# A minibinder on the strands and loops of a dirigent protein

A tryptophan projects from a loop of this dirigent protein from the banana family, Musaceae, at the edge of a patch of largely nonpolar strand residues. A 63-residue minibinder was modelled against that site.

Target sequence: MTHLHFFFHEMYSGPNATGLVVAVPPGKNSSIDTFGALIVIDDMLREGPERSSKLIGRAQGLSAQASLDGTALLTAINFVFTEGEYNGSTVVILGKTVSSALTIEHTIVGGSGRFRMARGYTVSKVISWGGGCFLMEFDAYIIHH

Starting binder: RRSYARAFAAFFMRGFLRRLLREGGDPDLRDVVANLDLDDEDDMERAMDKYFDDILDYLRRNQ

Co-folded model of the target and the binder:
Amino acid sequence: MTHLHFFFHEMYSGPNATGLVVAVPPGKNSSIDTFGALIVIDDMLREGPERSSKLIGRAQGLSAQASLDGTALLTAINFVFTEGEYNGSTVVILGKTVSSALTIEHTIVGGSGRFRMARGYTVSKVISWGGGCFLMEFDAYIIHH
Amino acid sequence: RRSYARAFAAFFMRGFLRRLLREGGDPDLRDVVANLDLDDEDDMERAMDKYFDDILDYLRRNQ
Repeated sequence: MTHLHFFFHEMYSGPNATGLVVAVPPGKNSSIDTFGALIVIDDMLREGPERSSKLIGRAQGLSAQASLDGTALLTAINFVFTEGEYNGSTVVILGKTVSSALTIEHTIVGGSGRFRMARGYTVSKVISWGGGCFLMEFDAYIIHH
Repeated sequence: RRSYARAFAAFFMRGFLRRLLREGGDPDLRDVVANLDLDDEDDMERAMDKYFDDILDYLRRNQ
């Protein structure tokens, strides 16, 4: 079992924002809380919580607001590694993202390269907000060949 | 209204603030609880910008 630890950096303001609401149903507000809303992200994965920390990959994915009460997204993210031992490999997570939780668990449903046929789970934690950046800490527990 | 930059950050912001108002917070967050308007996105962002560390600490104590 491989354990990876990294930080997920989302830019939420300014010209370099890394996530977008890309669709909502006709006549509905362009908000992540809208039932049927779709978002896409291309967020940075770094070794540390500082914005100057080494970039090791990207989290590229989408979520759908699939809950009628706006409290949970269905999230699919491809973690693409660009540095180190796992450069060129990917891990795919899928699962529910709950709006009022500090800790989120997602299922690893596959991967590529070194992570072919991967299974396992991730635990992520909200760490900080400010300066145009939203920060989460990830631990990935990966069973693979 | 900004149409970009509202992905996971916005989702967690809105969720945390709703939970705070539902639970009433603690004395350190009294001004936030008393004055926050969940229909005003600018108000929510200002609250997060000013009080995020206090909000996060509250949520951690009350998991």

All structures and outcomes described here were computed, and none was measured in the laboratory. Each candidate was made from the best design so far, the incumbent, and compared with it. Edits always refer to the binder.

## The entry to the first helix

In the starting design, the binder's first helix laid Phe8, Phe11 and Phe12 against the target's strands, while its third helix ran past the tryptophan, Trp129, and on to target Leu102.

The first candidate combined A9P, D49W, L59I and R60L, which the model suggested greatly hindered recognition of the target. Binder Ala9 had donated a backbone hydrogen bond to target Glu10, something proline cannot do. That bond vanished, as did its counterpart from binder Phe8 and the bond from binder Asp49 to target Trp129. Ile59 and Leu60 still reached target Leu102. Proline was a plausible culprit, although no edit was tested alone.

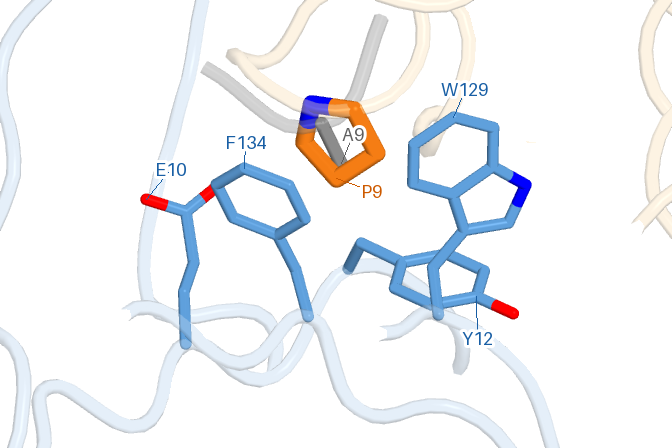
A9P beside target Glu10, Tyr12, Trp129 and Phe134, with the old side chain gray, the new one orange and the target's residues blue. The close-ups each come from a single predicted structure, whose polar contacts are dashed; some don't hold up in repeat predictions, and the text doesn't count them.

Predicted affinity after A7G stood above that of the incumbent. In the loop leading into the first helix, Ala7 had rested on target Gly19, whereas glycine only grazed Glu10, Gly19, Leu20, Ile39 and Ile41. Removing the methyl group may have eased a tight fit or allowed a more comfortable backbone turn. This candidate became the incumbent.

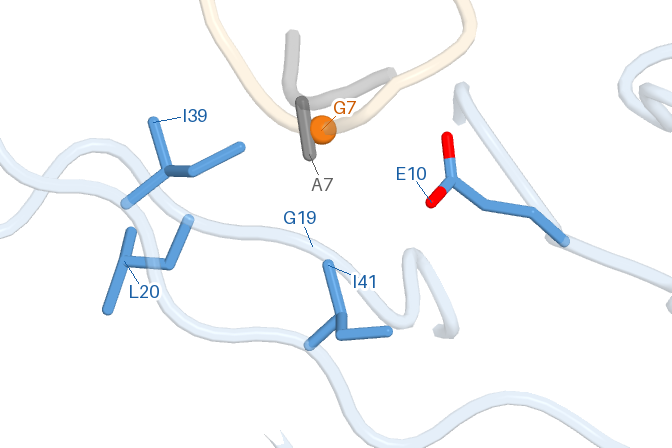
A7G near target Glu10, Gly19, Leu20, Ile39 and Ile41.

## Aromatic side chains along the helices

One would have expected the F52M variant to bind about as tightly as the incumbent. From the third helix, Phe52 had covered target Val126 through Trp129, and methionine retained only Trp129. A flexible nonpolar chain apparently sufficed, perhaps helped by new contacts from the first helix. The edit was not kept.

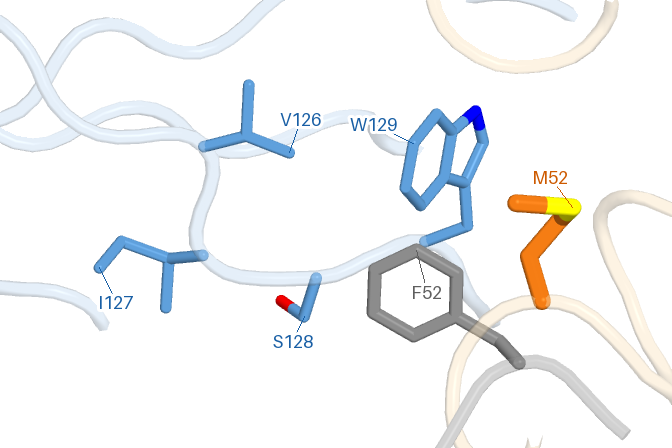
F52M beside target Val126, Ile127, Ser128 and Trp129.

With F11W in place, the binder appeared in the model to roughly match the incumbent. Like phenylalanine, tryptophan lay against target Ile32, Thr71, Ala72, Leu73 and Ser99. It exchanged packing on Thr97 and Val98 for a hydrogen bond to the Thr97 backbone, seemingly an even trade. Phe11 stayed.

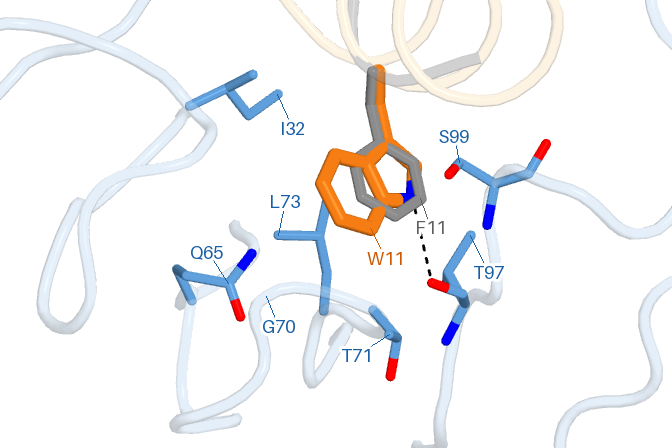
F11W among target Ile32, Thr71, Leu73, Thr97 and Ser99.

The binder with A10V, F11W, F16V and L56K was predicted to underperform the incumbent by a wide margin. Val10 reached target Tyr12, but Val16 and Lys56 gave up the nonpolar contacts that their predecessors had made with target Leu102. The binder shifted, drawing its Phe8 away from target Phe8, Ile41 and Leu73. Since F11W alone had been neutral, the other edits or their combination probably caused the decline.

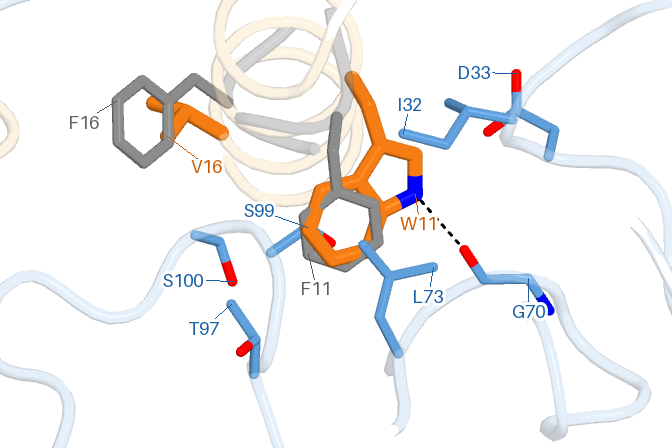
F11W and F16V near target Ile32, Gly70, Leu73, Thr97 and Ser100.

The model suggested that S3R, Y4L, A10F and F16Y together enhanced recognition. Arg3, Leu4 and Phe10 made only glancing contact. Tyr16 kept the old ring's contacts with target Leu102 and Val126, extended to Ser99, Ser100, Ala101 and Trp129, and hydrogen-bonded to the Ala101 backbone. Binder Ala5 also paired its backbone with that of target Tyr12. Either development could have helped, and all four edits were carried forward.

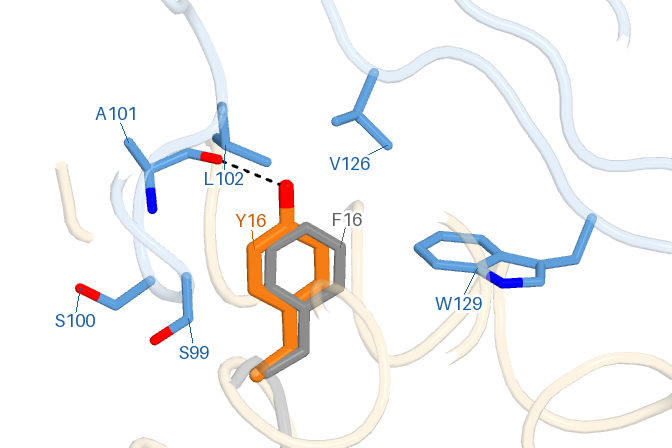
F16Y beside target Ser99, Ser100, Ala101, Leu102, Val126 and Trp129.

After R3Y, G15E, Y16L and F52Y, computed affinity stood far below the incumbent's. Leu16 touched only target Trp129, binder Arg19 lost its bond to the target's Ser100 backbone, and binder Leu59 and Arg60 left Leu102. New contacts from Glu15 to target Ser99 and Ser100, and from Tyr52 to the Trp129 backbone, evidently did not compensate. The set may have loosened the hold on the loop bearing Leu102.

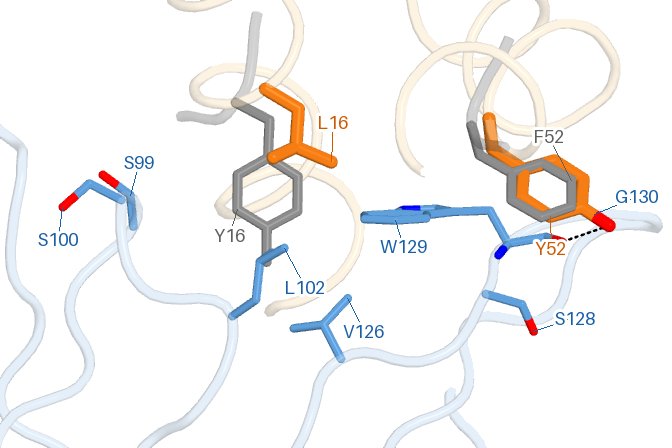
Y16L and F52Y near target Ser100, Leu102, Val126, Trp129 and Gly130.

## Around the target's Glu10

The F8N variant was expected to bind far more weakly than the incumbent. Binder Phe8 had nestled among target Phe8, Ile41, Leu73, Ile77, Thr97 and Phe134. Asparagine kept the backbone bond to target Glu10 and added a side-chain bond, but abandoned the whole pocket. A small polar group was apparently no substitute for a buried ring.

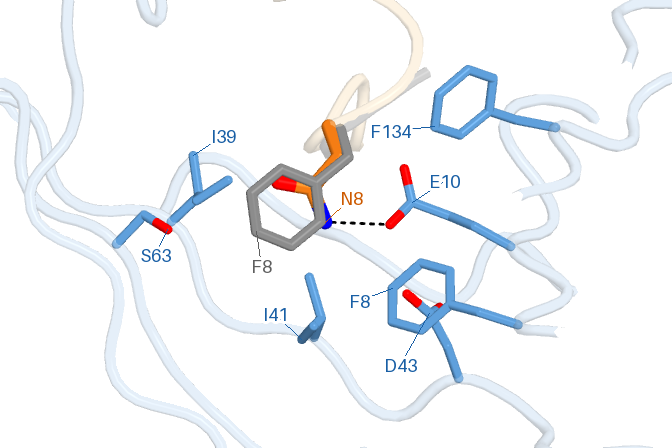
F8N among target Phe8, Glu10, Ile41 and Phe134.

With G7D in place, the modelled binder fell far short of the incumbent. Aspartate pressed against target Glu10 and Tyr12, bringing two negative charges together. Binder Ala5 lost its backbone pairing with Tyr12, and binder Phe8 left Thr97. Both repulsion and crowding were likely at work.

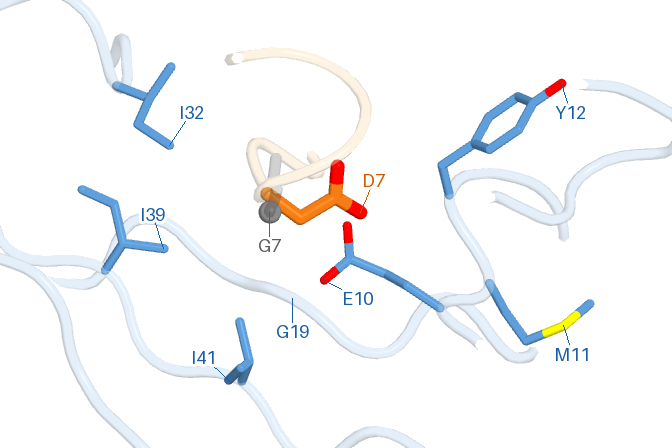
G7D near target Glu10, Tyr12, Gly19 and Ile39.

## The rim of the site

The binder with Y16W was predicted to underperform the incumbent. Tryptophan lost tyrosine's hydrogen bond to target Ala101 and reached inward to Phe134. Meanwhile binder Phe8 lost contact with Phe134, and binder Phe12 with Val126, suggesting that the larger ring intruded on its neighbours.

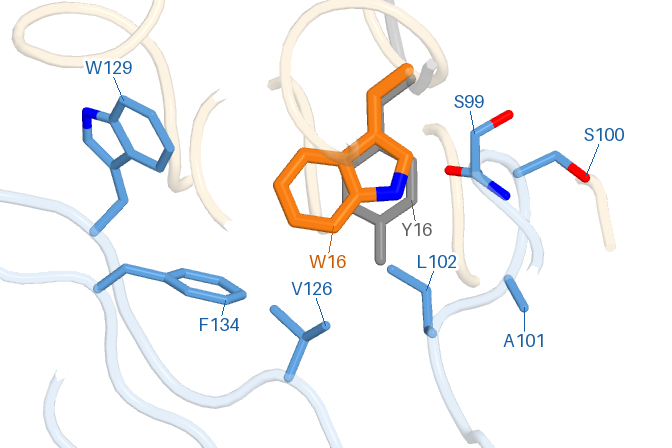
Y16W beside target Ser100, Ala101, Leu102, Val126 and Phe134.

According to the model, R6Y, D49N, L56F and R60Q together strongly hindered recognition. Tyr6 lay on target Val21, as arginine had. Asn49 kept a bond to target Tyr12 but not to Gly131, Phe56 moved from Trp129 to Leu102 and Val126, and Gln60 only brushed Leu102. These modest changes did not explain so large a decline.

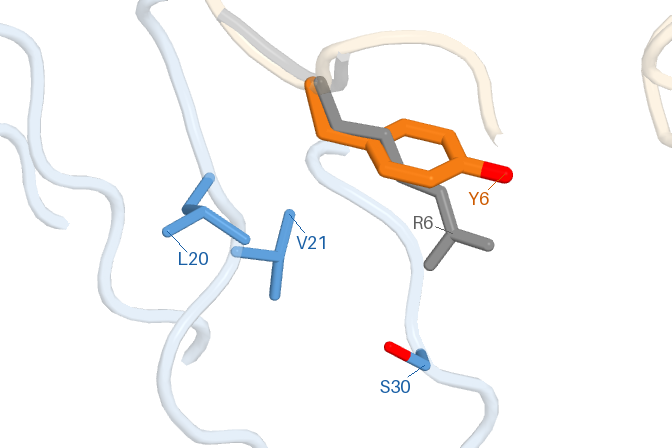
R6Y near target Leu20, Val21 and Ser30.

Predicted affinity after R18Q stood about level with the incumbent's. The neutral glutamine gave up the first helix's salt bridge from Arg18 to target Asp33. That pairing may have been worth little because binder Arg14 already engaged the same carboxylate. Arg18 was retained.

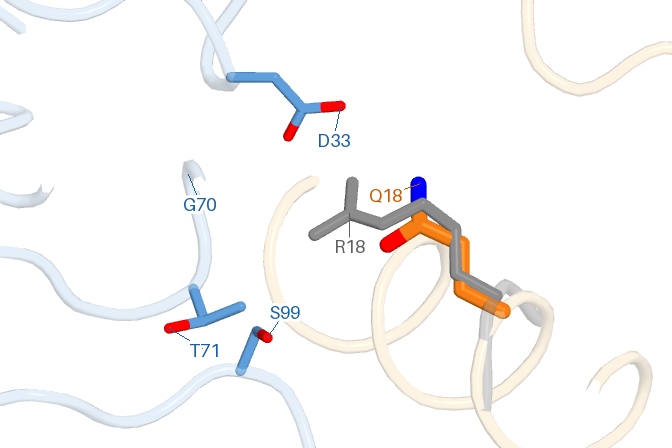
R18Q near target Asp33, Gly70, Thr71 and Ser99.

## The leading loop and the third helix

One would have expected the G7H variant to bind much more weakly than the incumbent. Histidine touched target Glu10, Tyr12, Ala17 and Gly19 and bonded to the Gly19 backbone. Yet, just as with aspartate, binder Ala5 parted from Tyr12 and binder Phe8 from Thr97. With glycine also ahead of alanine, the simplest inference was that position 7 had little room for any side chain.

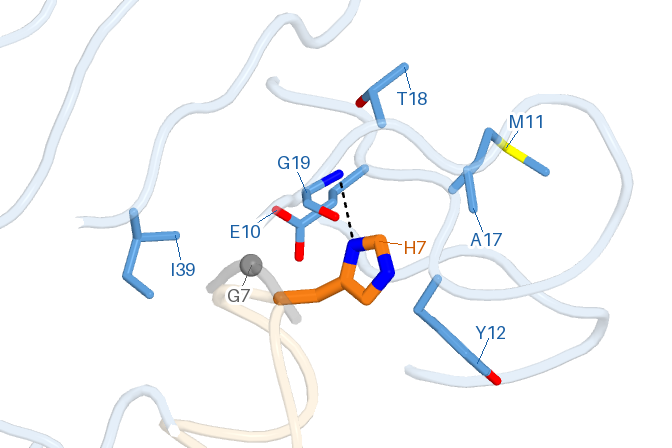
G7H among target Glu10, Tyr12, Ala17 and Gly19.

With R6Q, Y16T, D49N and I55V in place, the binder appeared in the model to outbind the incumbent. Gln6 kept the contact with target Val21, paired its backbone with Gly19, and both touched Ile32 and bonded to its backbone. Asn49 added a bond to the target's Gly132 backbone, while Val55, like isoleucine, made no lasting contact.

Thr16 surrendered nearly everything tyrosine had touched, so a ring there was dispensable in this setting. The new backbone bonds may have outweighed that loss, but no edit could be credited individually, and D49N had also appeared in a losing set. All four were carried forward.

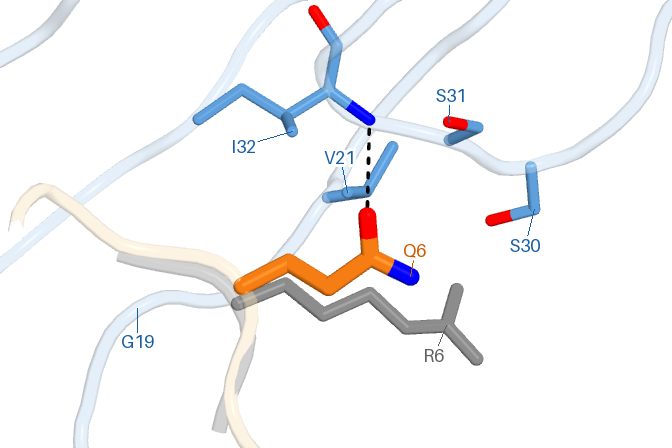
R6Q beside target Gly19, Val21, Ser30, Ser31 and Ile32.

The binder with L59Y was predicted to trail the incumbent badly. Near the end of the third helix, leucine had spanned target Ser100 and Leu102, whereas tyrosine touched only Leu102. Distant hydrogen bonds also broke, from binder Arg14 to target Ser31 and from binder Glu45 to target Ser13. The bulkier ring may have tilted the binder.

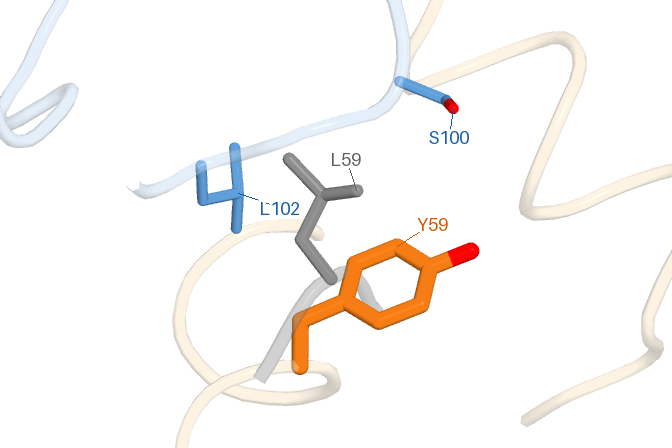
L59Y beside target Ser100 and Leu102.

## The inward faces of the helices

The model suggested that L4E, F11N, F12N and Q63T together severely hindered recognition. It could not place this binder reliably, so the new contacts were unknown. The edits removed the ring that had lain on target Ile32 and Leu73, and the one on Ile104, Val126, Phe134 and Met136. Losing so much nonpolar surface was the likeliest cause, though the terminal edits may have contributed.

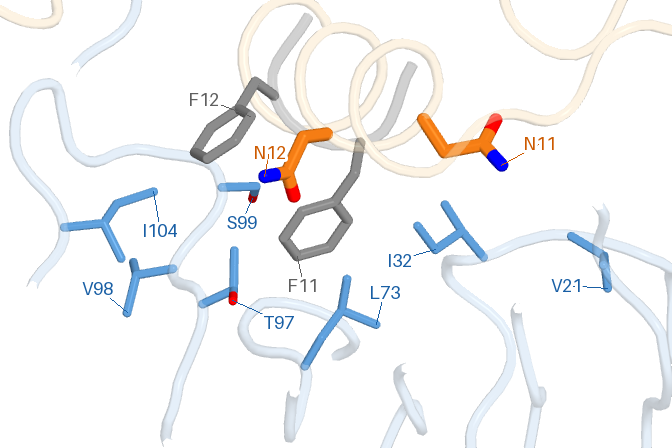
F11N and F12N with target Ile32, Leu73, Thr97, Ser99 and Ile104.

After A9M, F12N, M48V and F52Y, computed affinity stood far below the incumbent's, and again no trustworthy binding position emerged. Each replaced residue had contacted target Trp129. F12N was common to both unplaced candidates, which pointed to the importance of Phe12 without isolating it.

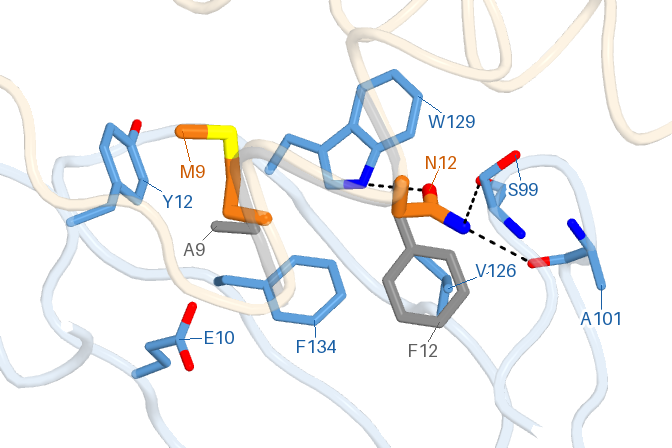
A9M and F12N with target Glu10, Tyr12, Val126, Trp129 and Phe134.

The variant with R2N, R14L, E45D and F52Y was expected to bind far more weakly than the incumbent. Leu14 could not reproduce arginine's salt bridge to target Asp33 or its bond to Ser31. The shorter Asp45 lost the bond to target Ser13, Tyr52 kept Trp129 but left Gly130, and binder Gln6 lost its backbone pairing with Gly19. The decline may have reflected these accumulated losses.

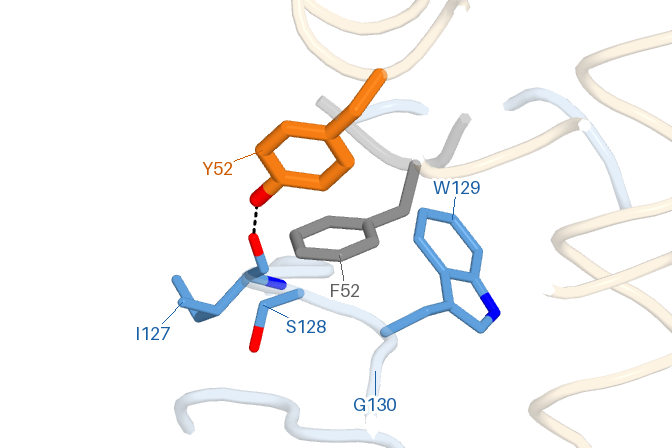
F52Y beside target Ile127, Ser128, Trp129 and Gly130.

## The whole interface

The best design overall was the incumbent established by R6Q, Y16T, D49N and I55V, which also carried S3R, Y4L, A7G and A10F. It was predicted to bind far better than the starting design, with a confidently modelled interface.

Final binder: RRRLAQGFAFFFMRGTLRRLLREGGDPDLRDVVANLDLDDEDDMERAMNKYFDDVLDYLRRNQ

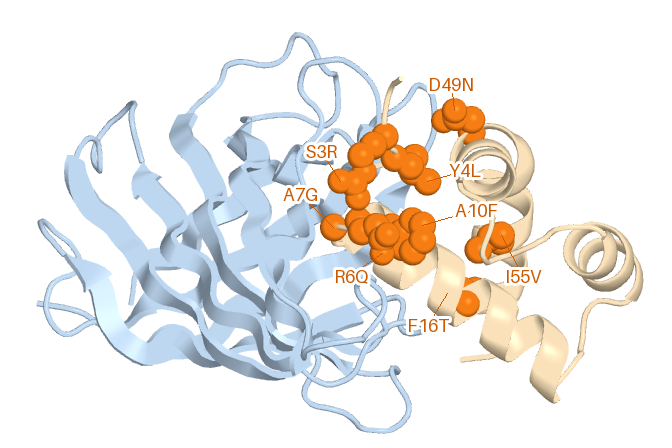
The final complex, with the target pale blue, the binder pale orange and the side chains that differ from the start shown as orange spheres.

The predictions favored a nonpolar core: binder Phe8 in the pocket around target Ile41, Leu73 and Phe134, phenylalanine or tryptophan at position 11, and probably Phe12 against target Val126 and Met136. They favored glycine at position 7, in a stretch whose backbone bonded to target Glu10, Tyr12 and Gly19. On the third helix, phenylalanine or methionine at 52 suited target Trp129, and leucine at 59 suited Leu102. At the rim, Gln6, Thr16 and Asn49 were favored only as part of a set, and the charge of Arg18 was dispensable with Arg14 present.

The predictions disfavored aspartate or histidine at binder position 7, asparagine at 8, tryptophan at 16 and tyrosine at 59. Proline at 9, asparagine at 11 or 12, leucine at 14 and tyrosine at 52 were suspect, although each appeared only alongside other edits.